# Minibinder against an archaeal HAD family phosphatase: how the interface changed

The target was a HAD family phosphatase from Archaea; the chain shown may be one domain of a longer protein. The binder was a 66-residue minibinder. Every structure and every outcome on this page came from computational models, and nothing here has been tested in the laboratory.

Target sequence: MIKAIIFDMDGVISDTERIYGEISEAYLKEHGIIMSARETSLRYAGLTFPLMFADLFAKHNISYSPEDATREVMKRSLKAFETDVQPMPGALALIDALSRKNFKLGVASGAKLYLIDMILSRLDLKNKFHTLTSSEEVARGKPYPYIFLLTAQRLGVQPEECVVIEDGLHGMIGAKKAGMKVVALDTHGDLEQTHTDLYTDLIVQSLEELNAEAISRL

Starting design: MGYYEVEFFLDPDDPDDDRIYARVFLRGDDGSDKSITVDADDYFEQHPDFDEDELILDAIKELRRR

Computed backbone of the complex, before any changes:
Amino acid sequence: MIKAIIFDMDGVISDTERIYGEISEAYLKEHGIIMSARETSLRYAGLTFPLMFADLFAKHNISYSPEDATREVMKRSLKAFETDVQPMPGALALIDALSRKNFKLGVASGAKLYLIDMILSRLDLKNKFHTLTSSEEVARGKPYPYIFLLTAQRLGVQPEECVVIEDGLHGMIGAKKAGMKVVALDTHGDLEQTHTDLYTDLIVQSLEELNAEAISRL
Amino acid sequence: MGYYEVEFFLDPDDPDDDRIYARVFLRGDDGSDKSITVDADDYFEQHPDFDEDELILDAIKELRRR
């Protein structure tokens, strides 16, 4: 019986992936690199900002520090979150409905804990969650299962009683390794059939397609 | 010229193998395509203080050597 829902934050609760993309695109343009947020997400899938900037700067003969570029993009993104972050479509209604049905709710995010706290406070959602868990609290982040197992422990539930809502393959893999059910949020239609068959139990393109009844039946 | 892509995955052909693998691609603009697969569990057992970036950089270094 499902007793808990564990949410990823970026791209699931908050539209923060959009903001990171817009900021990084503008930043690359300042350095003479014209590459859309969509193009960078596809070409540098799975790489962190420092590795992406290192590769792009080398290719464009720019001797600027990838670490400094990363810090500047993060700084601009944090400032943008104060005024521009929005909930993903359906997130508010779904979280509210699940809370009213007494599901235990947790967040498991690769973001730093202070950032999780800040974003959920800005969205007026912090009080809906029993626990907020950051990858910085575990030995290894997604795709390892540890963040999900720690979240379930803090919620006082077994992994089999958990549904994870994720938009990233690393998180889907981690949740499966934790022994949990997985709802994939495939906002852009990017998931390949083989990944969906292996790592997911339900796929939606918007949280507006979900309700408590559908989740409880997983 | 080209770009790097990284994918973490579970072995789709062996349900008893629950190890996490990483595949790093170097996709050339000329249509060339090189890749290397790393057993991520084994890597982090041997380098317990390393993170995913070290794994990716080591894989990239190996790809460049080939």

In the starting model, the binder lay across two neighboring parts of the target. Its first strand ran beside the target segment from Arg43 to Leu47, where binder Val6 paired backbone to backbone with target Ala45 and its side chain covered Gly46 and Leu47. Binder Tyr3 sat on Arg43, and binder Tyr4 on Asp55. Further along, binder Phe8, Leu10 and Ile20 covered a patch made of Pro143, Tyr144, His170, Ile173, Lys177 and Tyr199, while binder Asp18 formed a salt bridge with Lys177.

The binder's two helices completed the contact. In the first, Phe44 lay against target Arg140 and Tyr144, and Asp41 hydrogen-bonded to Tyr144. In the second, Asp53 hydrogen-bonded to Thr48, and Ile56 and Leu57 rested on Leu51. Between the helices, the backbones of binder Pro48 and Phe50 hydrogen-bonded to Arg140.

Each variant below was built on the current lead, which at the outset was this starting design.

## 1. p.Met1Ala/p.Leu10Tyr/p.Phe44Ile

p.Met1Ala/p.Leu10Tyr/p.Phe44Ile: predicted binding deteriorated versus the current lead, which stayed in place. Met1, in the N-terminal loop, had covered target Lys59; the much smaller alanine made no steady contact. Tyr10 kept the loop contacts of Leu10 with Ile173, Lys177 and Tyr199 and added Lys176. Ile44, in the first helix, still touched Arg140 and Tyr144. Elsewhere, the Asp18 salt bridge with Lys177 and the backbone hydrogen bonds from Pro48 and Phe50 to Arg140 were gone. With three substitutions made together, the loss could not be assigned to any one of them.

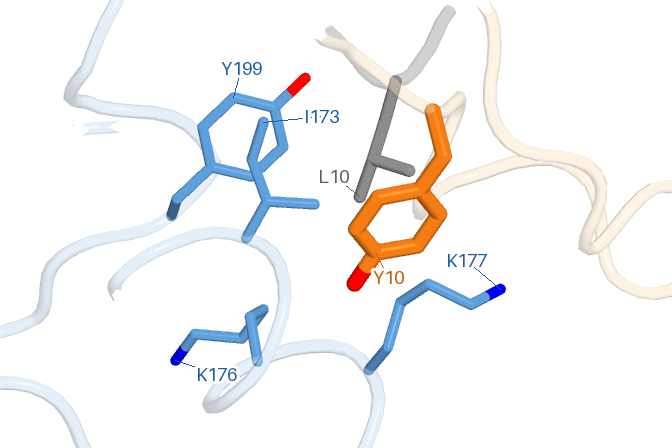
Close-up of p.Leu10Tyr with target residues Ile173, Lys176, Lys177 and Tyr199; the old side chain is gray, the new one orange and the target blue. Only one of the repeated predictions is pictured each time, with dashes for its possible hydrogen bonds; the text follows the consensus of the predictions, so the two can differ.

## 2. p.Phe44Val

In the p.Phe44Val variant, recognition of the target was predicted to be far poorer, and the current lead was kept. Phe44 had bridged target Arg140 and Tyr144 from the first helix. Valine reached only Arg140, and the nearby backbone hydrogen bonds from Pro48 and Phe50 to that same arginine disappeared. A likely reason is that valine is smaller and lacks the aromatic ring that had rested on Tyr144.

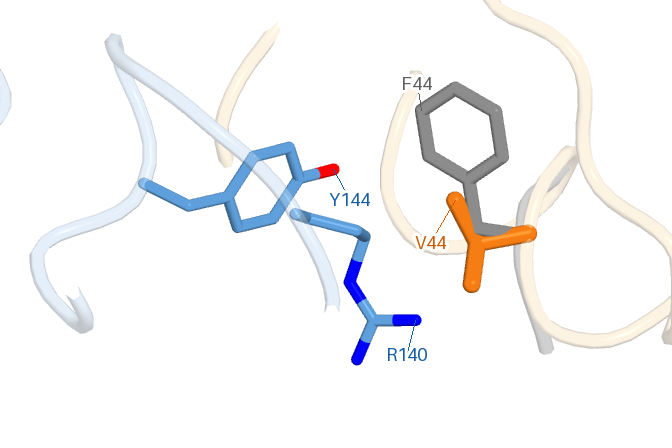
Close-up of p.Phe44Val with target residues Arg140 and Tyr144.

## 3. p.Asp33Glu

Carrying p.Asp33Glu, the binder formed a modelled interaction with the target that roughly matched that of the current lead, so the substitution was not carried forward. Residue 33 lies in the third strand and had no steady target contact with either side chain. Both are acidic and differ by a single methylene, which probably made this a mild change. The Asp18 salt bridge with Lys177 was absent from this model, yet the prediction hardly moved.

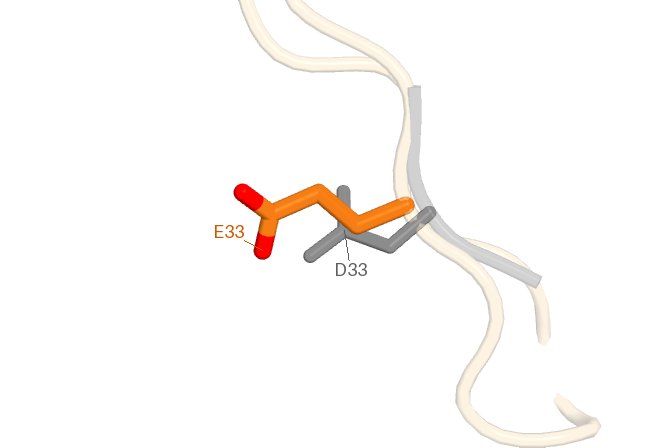
Close-up of p.Asp33Glu; no target residue lies close enough to be drawn.

## 4. p.Gly2Ser

Entry type: variant. Change: p.Gly2Ser. Verdict: predicted to be about neutral for binding, with the current lead unchanged. Residue 2 sits in the N-terminal loop, where its backbone hydrogen-bonded to target Lys59. Serine kept that bond. Because the contact came from the backbone, a small change of side chain would be expected to matter little.

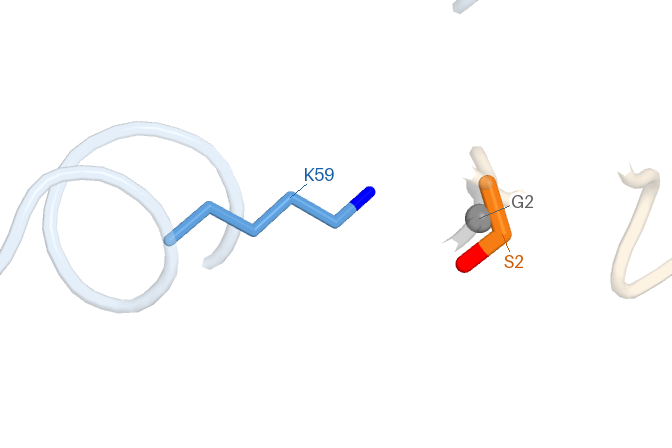
Close-up of p.Gly2Ser with target residue Lys59.

## 5. p.Asp53Glu

For the p.Asp53Glu variant, the predicted binding affinity held about steady, and the current lead remained. Asp53, in the second helix, had hydrogen-bonded to target Thr48 and lain against Leu51. Glutamate preserved the hydrogen bond but not the Leu51 contact. The two residues share the same acidic group, which may be why the longer side chain was tolerated.

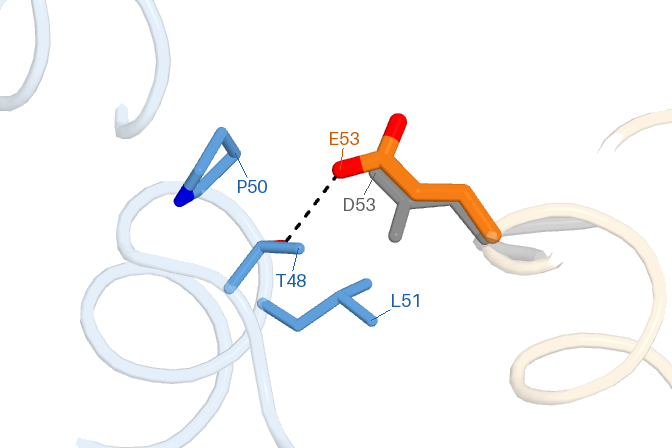
Close-up of p.Asp53Glu with target residues Thr48, Pro50 and Leu51.

## 6. p.Glu5Asp/p.Glu7Gln/p.Pro48Gly

p.Glu5Asp/p.Glu7Gln/p.Pro48Gly: predicted binding deteriorated sharply versus the current lead, which stayed in place. Glu5 and Glu7, both in the first strand, had made only marginal contact, the former with target Arg43, Ala45 and Leu47 and the latter with His195. Pro48, in the loop between the helices, had contributed a backbone hydrogen bond to Arg140. In the variant, the model could not place any of the three new residues reliably against the target. Glycine is far more flexible than proline, so a loosened loop is one possible cause, but the three substitutions were never separated.

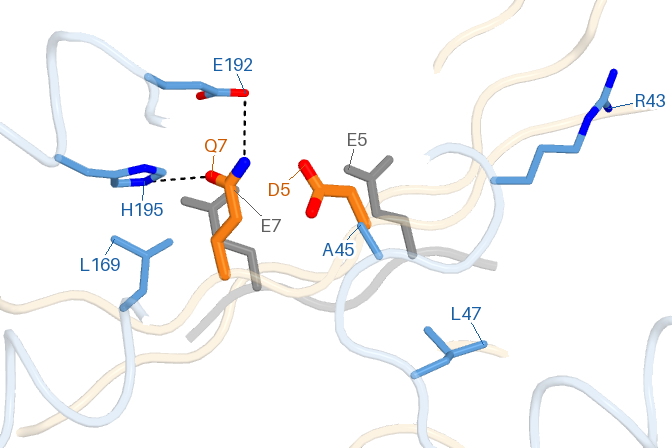
Close-up of p.Glu5Asp and p.Glu7Gln with target residues Arg43, Ala45, Leu47, Leu169, Glu192 and His195.

## 7. p.Tyr4Phe/p.Phe8Trp/p.Phe44Trp

In the p.Tyr4Phe/p.Phe8Trp/p.Phe44Trp variant, recognition of the target was predicted to be poorer, so none of the three was carried forward. Phe4, in the first strand, kept the contact with target Asp55 and added Leu47 and Leu51. Trp8, in the same strand, still covered Pro143 and His170 and gained a hydrogen bond to His170. Trp44 held on to Arg140 and Tyr144. The one recorded loss was the backbone pairing between binder Val6 and target Ala45. The local contacts therefore looked as good as before or better, and they do not explain the decline.

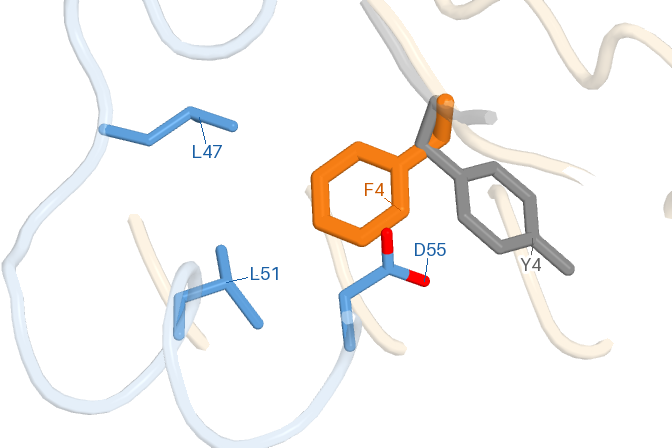
Close-up of p.Tyr4Phe with target residues Leu47, Leu51 and Asp55.

## 8. p.Phe44Ala

Carrying p.Phe44Ala, the binder formed an interaction with the target that was predicted to be weaker than that of the current lead, which was retained. Alanine still touched target Arg140 and Tyr144. Around it, the backbone of Ala40 picked up a hydrogen bond to Tyr144, and Phe50 exchanged its backbone hydrogen bond to Arg140 for side-chain contact. Losing the large aromatic surface of phenylalanine is the probable cost. Size alone is not the whole account, however, since the larger valine had been predicted to do considerably worse than the current lead at this position.

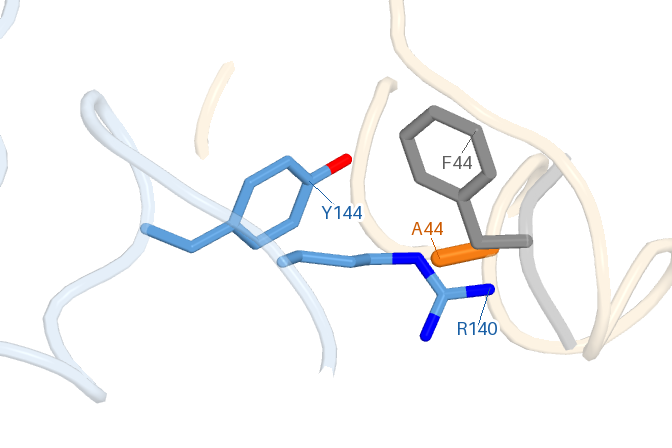
Close-up of p.Phe44Ala with target residues Arg140 and Tyr144.

## 9. p.Tyr4Phe/p.Glu5Tyr/p.Phe50Asp/p.Ile60Met

Entry type: variant. Change: p.Tyr4Phe/p.Glu5Tyr/p.Phe50Asp/p.Ile60Met. Verdict: predicted to be stabilizing for binding; all four substitutions were carried forward in a new current lead. In the first strand, Phe4 kept the contact with target Asp55, and Tyr5 lay on Ala45, which Glu5 had only grazed. Asp50, in the loop between the helices, maintained the backbone hydrogen bond to Arg140. Met60, in the second helix, reached Leu47, whereas Ile60 had touched nothing steadily. Binder Tyr3 also gained contact with Lys59. The added nonpolar contact may have helped, but the share of each substitution was unknown.

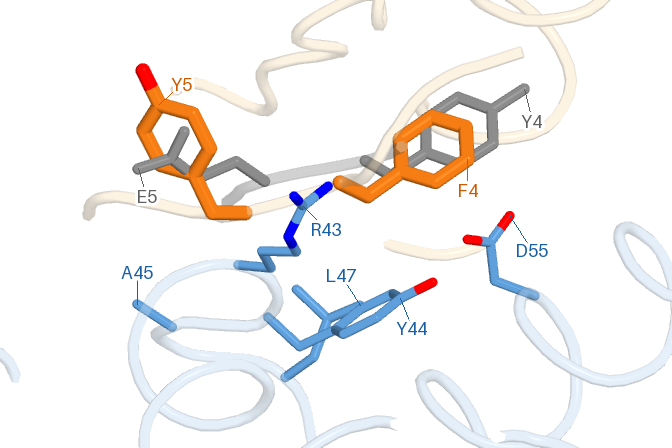
Close-up of p.Tyr4Phe and p.Glu5Tyr with target residues Arg43, Tyr44, Ala45, Leu47 and Asp55.

## 10. p.Met1Glu/p.Ile20Leu/p.Asp41Trp/p.Met60Trp

For the p.Met1Glu/p.Ile20Leu/p.Asp41Trp/p.Met60Trp variant, the predicted binding affinity declined steeply, and the current lead stood. Before the change, Met1 grazed target Lys59, Ile20 covered Pro143, Tyr144 and Lys177 from its loop, Asp41 hydrogen-bonded to Tyr144 from the first helix, and Met60 lay on Leu47. None of the four replacements was confidently positioned in the model. Tryptophan cannot supply the acidic group of Asp41, and two such bulky residues may have been hard to fit, though the combination hides which change did the damage.

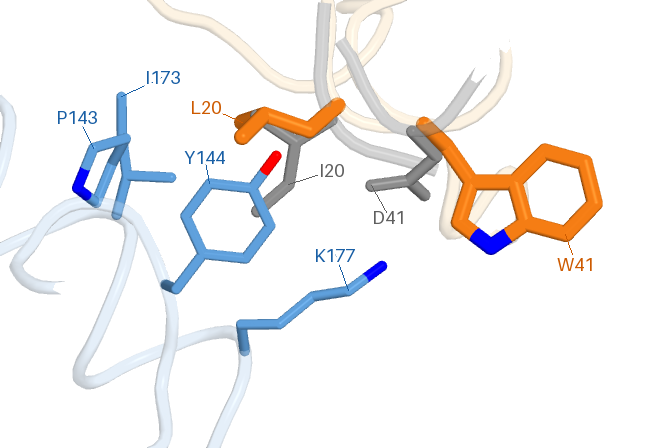
Close-up of p.Ile20Leu and p.Asp41Trp with target residues Pro143, Tyr144, Ile173 and Lys177.

## 11. p.Phe8Pro/p.Glu52Gln/p.Leu57Tyr

p.Phe8Pro/p.Glu52Gln/p.Leu57Tyr: predicted binding improved over the current lead, and all three substitutions joined it. Pro8, in the first strand, kept target Pro143 and His170 and added Leu169 and Ile173. Gln52, at the start of the second helix, used its side chain to hydrogen-bond to the backbone of Lys142, where Glu52 had made only slight contact. Tyr57 stayed on Leu51, as Leu57 had. The new contacts at positions 8 and 52 fit the gain, but no variant isolated either.

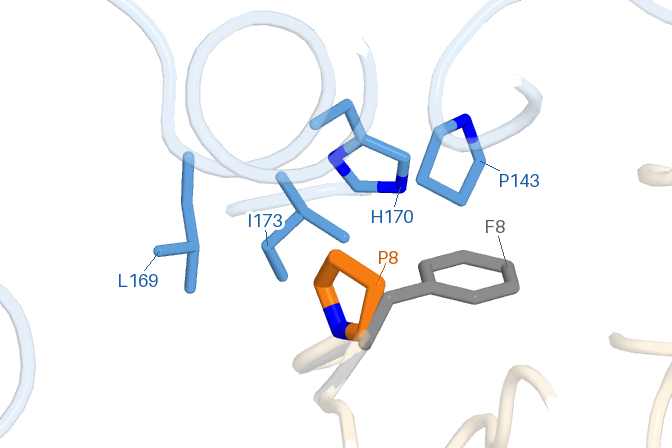
Close-up of p.Phe8Pro with target residues Pro143, Leu169, His170 and Ile173.

## 12. p.Tyr3Arg

In the p.Tyr3Arg variant, recognition of the target was predicted to be much poorer, and the current lead kept its tyrosine. In that lead, Tyr3 covered target Met35, Arg43, Tyr44 and Lys59 from the first strand and hydrogen-bonded to Arg43. Arg3 touched only Arg43. Placing a positive charge near the target's own Arg43 and Lys59 was probably unfavorable.

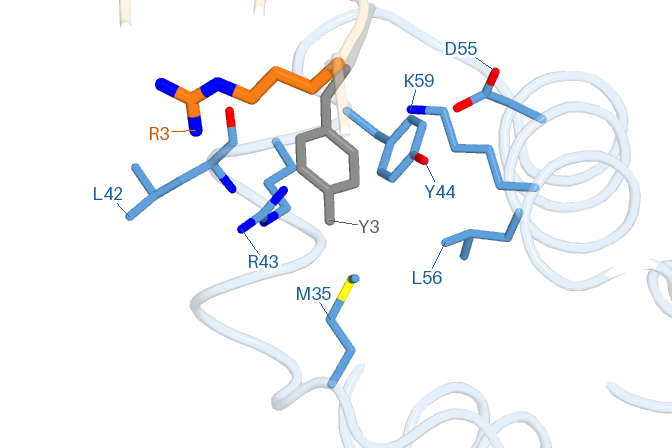
Close-up of p.Tyr3Arg with target residues Met35, Leu42, Arg43, Tyr44, Asp55, Leu56 and Lys59.

## 13. p.Tyr5Glu

Carrying p.Tyr5Glu, the binder formed a predicted interaction with the target that was about equal to that of the current lead, which was left as it was. This change restored the starting residue in the first strand. Glu5 still lay against target Ala45, and binder Leu10 gained contact with Lys177. With Ala45 covered either way, the position seemed tolerant of both side chains. It also suggested that Tyr5 contributed little to the lead's predicted strength.

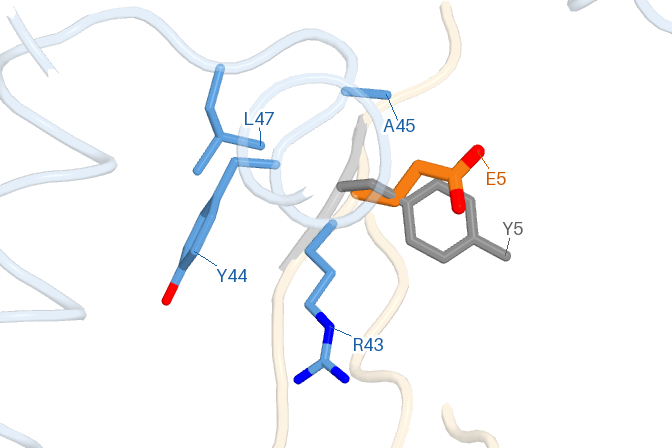
Close-up of p.Tyr5Glu with target residues Arg43, Tyr44, Ala45 and Leu47.

## 14. p.Tyr3Trp/p.Ile20Val/p.Ala40Leu/p.Arg64Val

Entry type: variant. Change: p.Tyr3Trp/p.Ile20Val/p.Ala40Leu/p.Arg64Val. Verdict: predicted to be destabilizing for binding, with the current lead retained. Trp3 touched only target Arg43 and lacked the hydrogen bond of Tyr3. Val20 kept all the contacts of Ile20, and Leu40, in the first helix, only brushed Pro143 and Tyr144. Arg64, in the second helix, had formed a salt bridge with Asp55 while lying near the like-charged Lys59; uncharged Val64 made no steady contact. The Gln52 hydrogen bond to Lys142 was also lost. The missing polar contacts fit the decline, but four joint changes prevent a firm assignment.

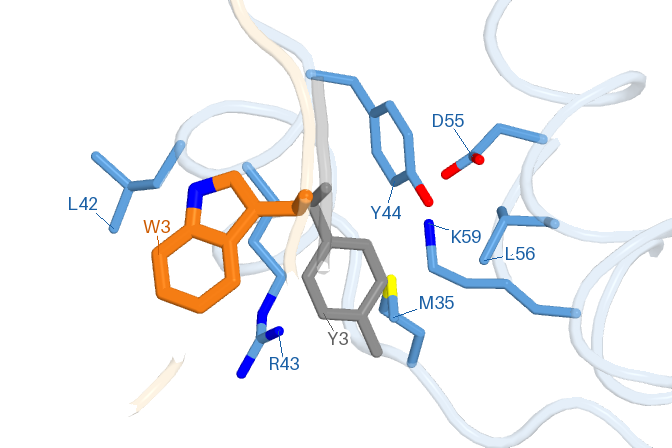
Close-up of p.Tyr3Trp with target residues Met35, Leu42, Arg43, Tyr44, Asp55, Leu56 and Lys59.

## 15. p.Ala40Met

For the p.Ala40Met variant, the predicted binding affinity improved, and the substitution entered the current lead. Ala40, in the first helix, had just grazed target Tyr144. Met40 settled against both Pro143 and Tyr144, and binder Leu10 gained contact with Lys177. As this was a single change, the predicted gain belonged to it, most likely through the larger nonpolar surface of methionine.

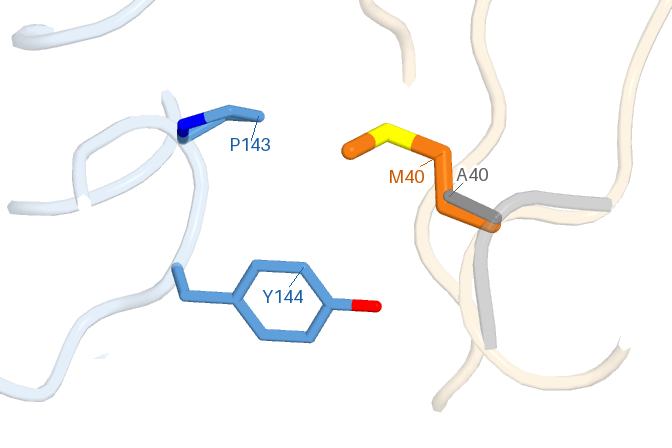
Close-up of p.Ala40Met with target residues Pro143 and Tyr144.

## The final design

The last lead was the best design overall, and it was predicted to bind far better than the starting design. It carried p.Tyr4Phe/p.Glu5Tyr/p.Phe8Pro/p.Ala40Met/p.Phe50Asp/p.Glu52Gln/p.Leu57Tyr/p.Ile60Met, and the model placed its interface with confidence.

Final design: MGYFYVEPFLDPDDPDDDRIYARVFLRGDDGSDKSITVDMDDYFEQHPDDDQDELIYDAMKELRRR

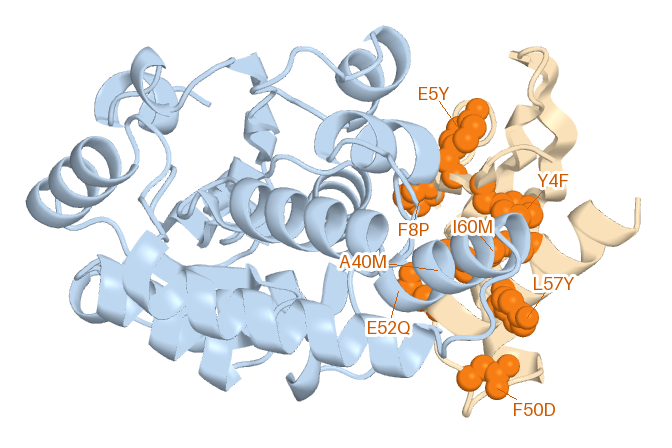
The whole final complex, with the target in pale blue, the binder in pale orange and the side chains that differ from the start as orange spheres.

## What this target wants from a binder

The predictions favored an aromatic residue at binder position 44, against target Arg140 and Tyr144. Valine and alanine each lost predicted binding on their own; isoleucine and tryptophan appeared only in weaker combinations. Tyrosine was favored at position 3, where it could both cover Arg43 and hydrogen-bond to it. Arginine there was strongly disfavored, and tryptophan remained unproven.

Position 40 favored methionine, a long nonpolar side chain over Pro143 and Tyr144. Proline at 8, glutamine at 52 and methionine at 60 all made useful-looking contacts, but each arrived in company, so their individual value is uncertain. The same caution applies to keeping Pro48, the acid at 41 and Arg64, whose replacements were tried only in groups that fared worse.

Positions 2, 5, 33 and 53 looked tolerant of the single changes tried: serine at 2, tyrosine or glutamate at 5, and either acid at 33 and 53. Overall, the predictions favored nonpolar and aromatic cover over Leu47, Leu51, Pro143 and Tyr144, polar partners for Arg43, Thr48 and the backbone near Lys142, and no added positive charge beside Arg43 and Lys59.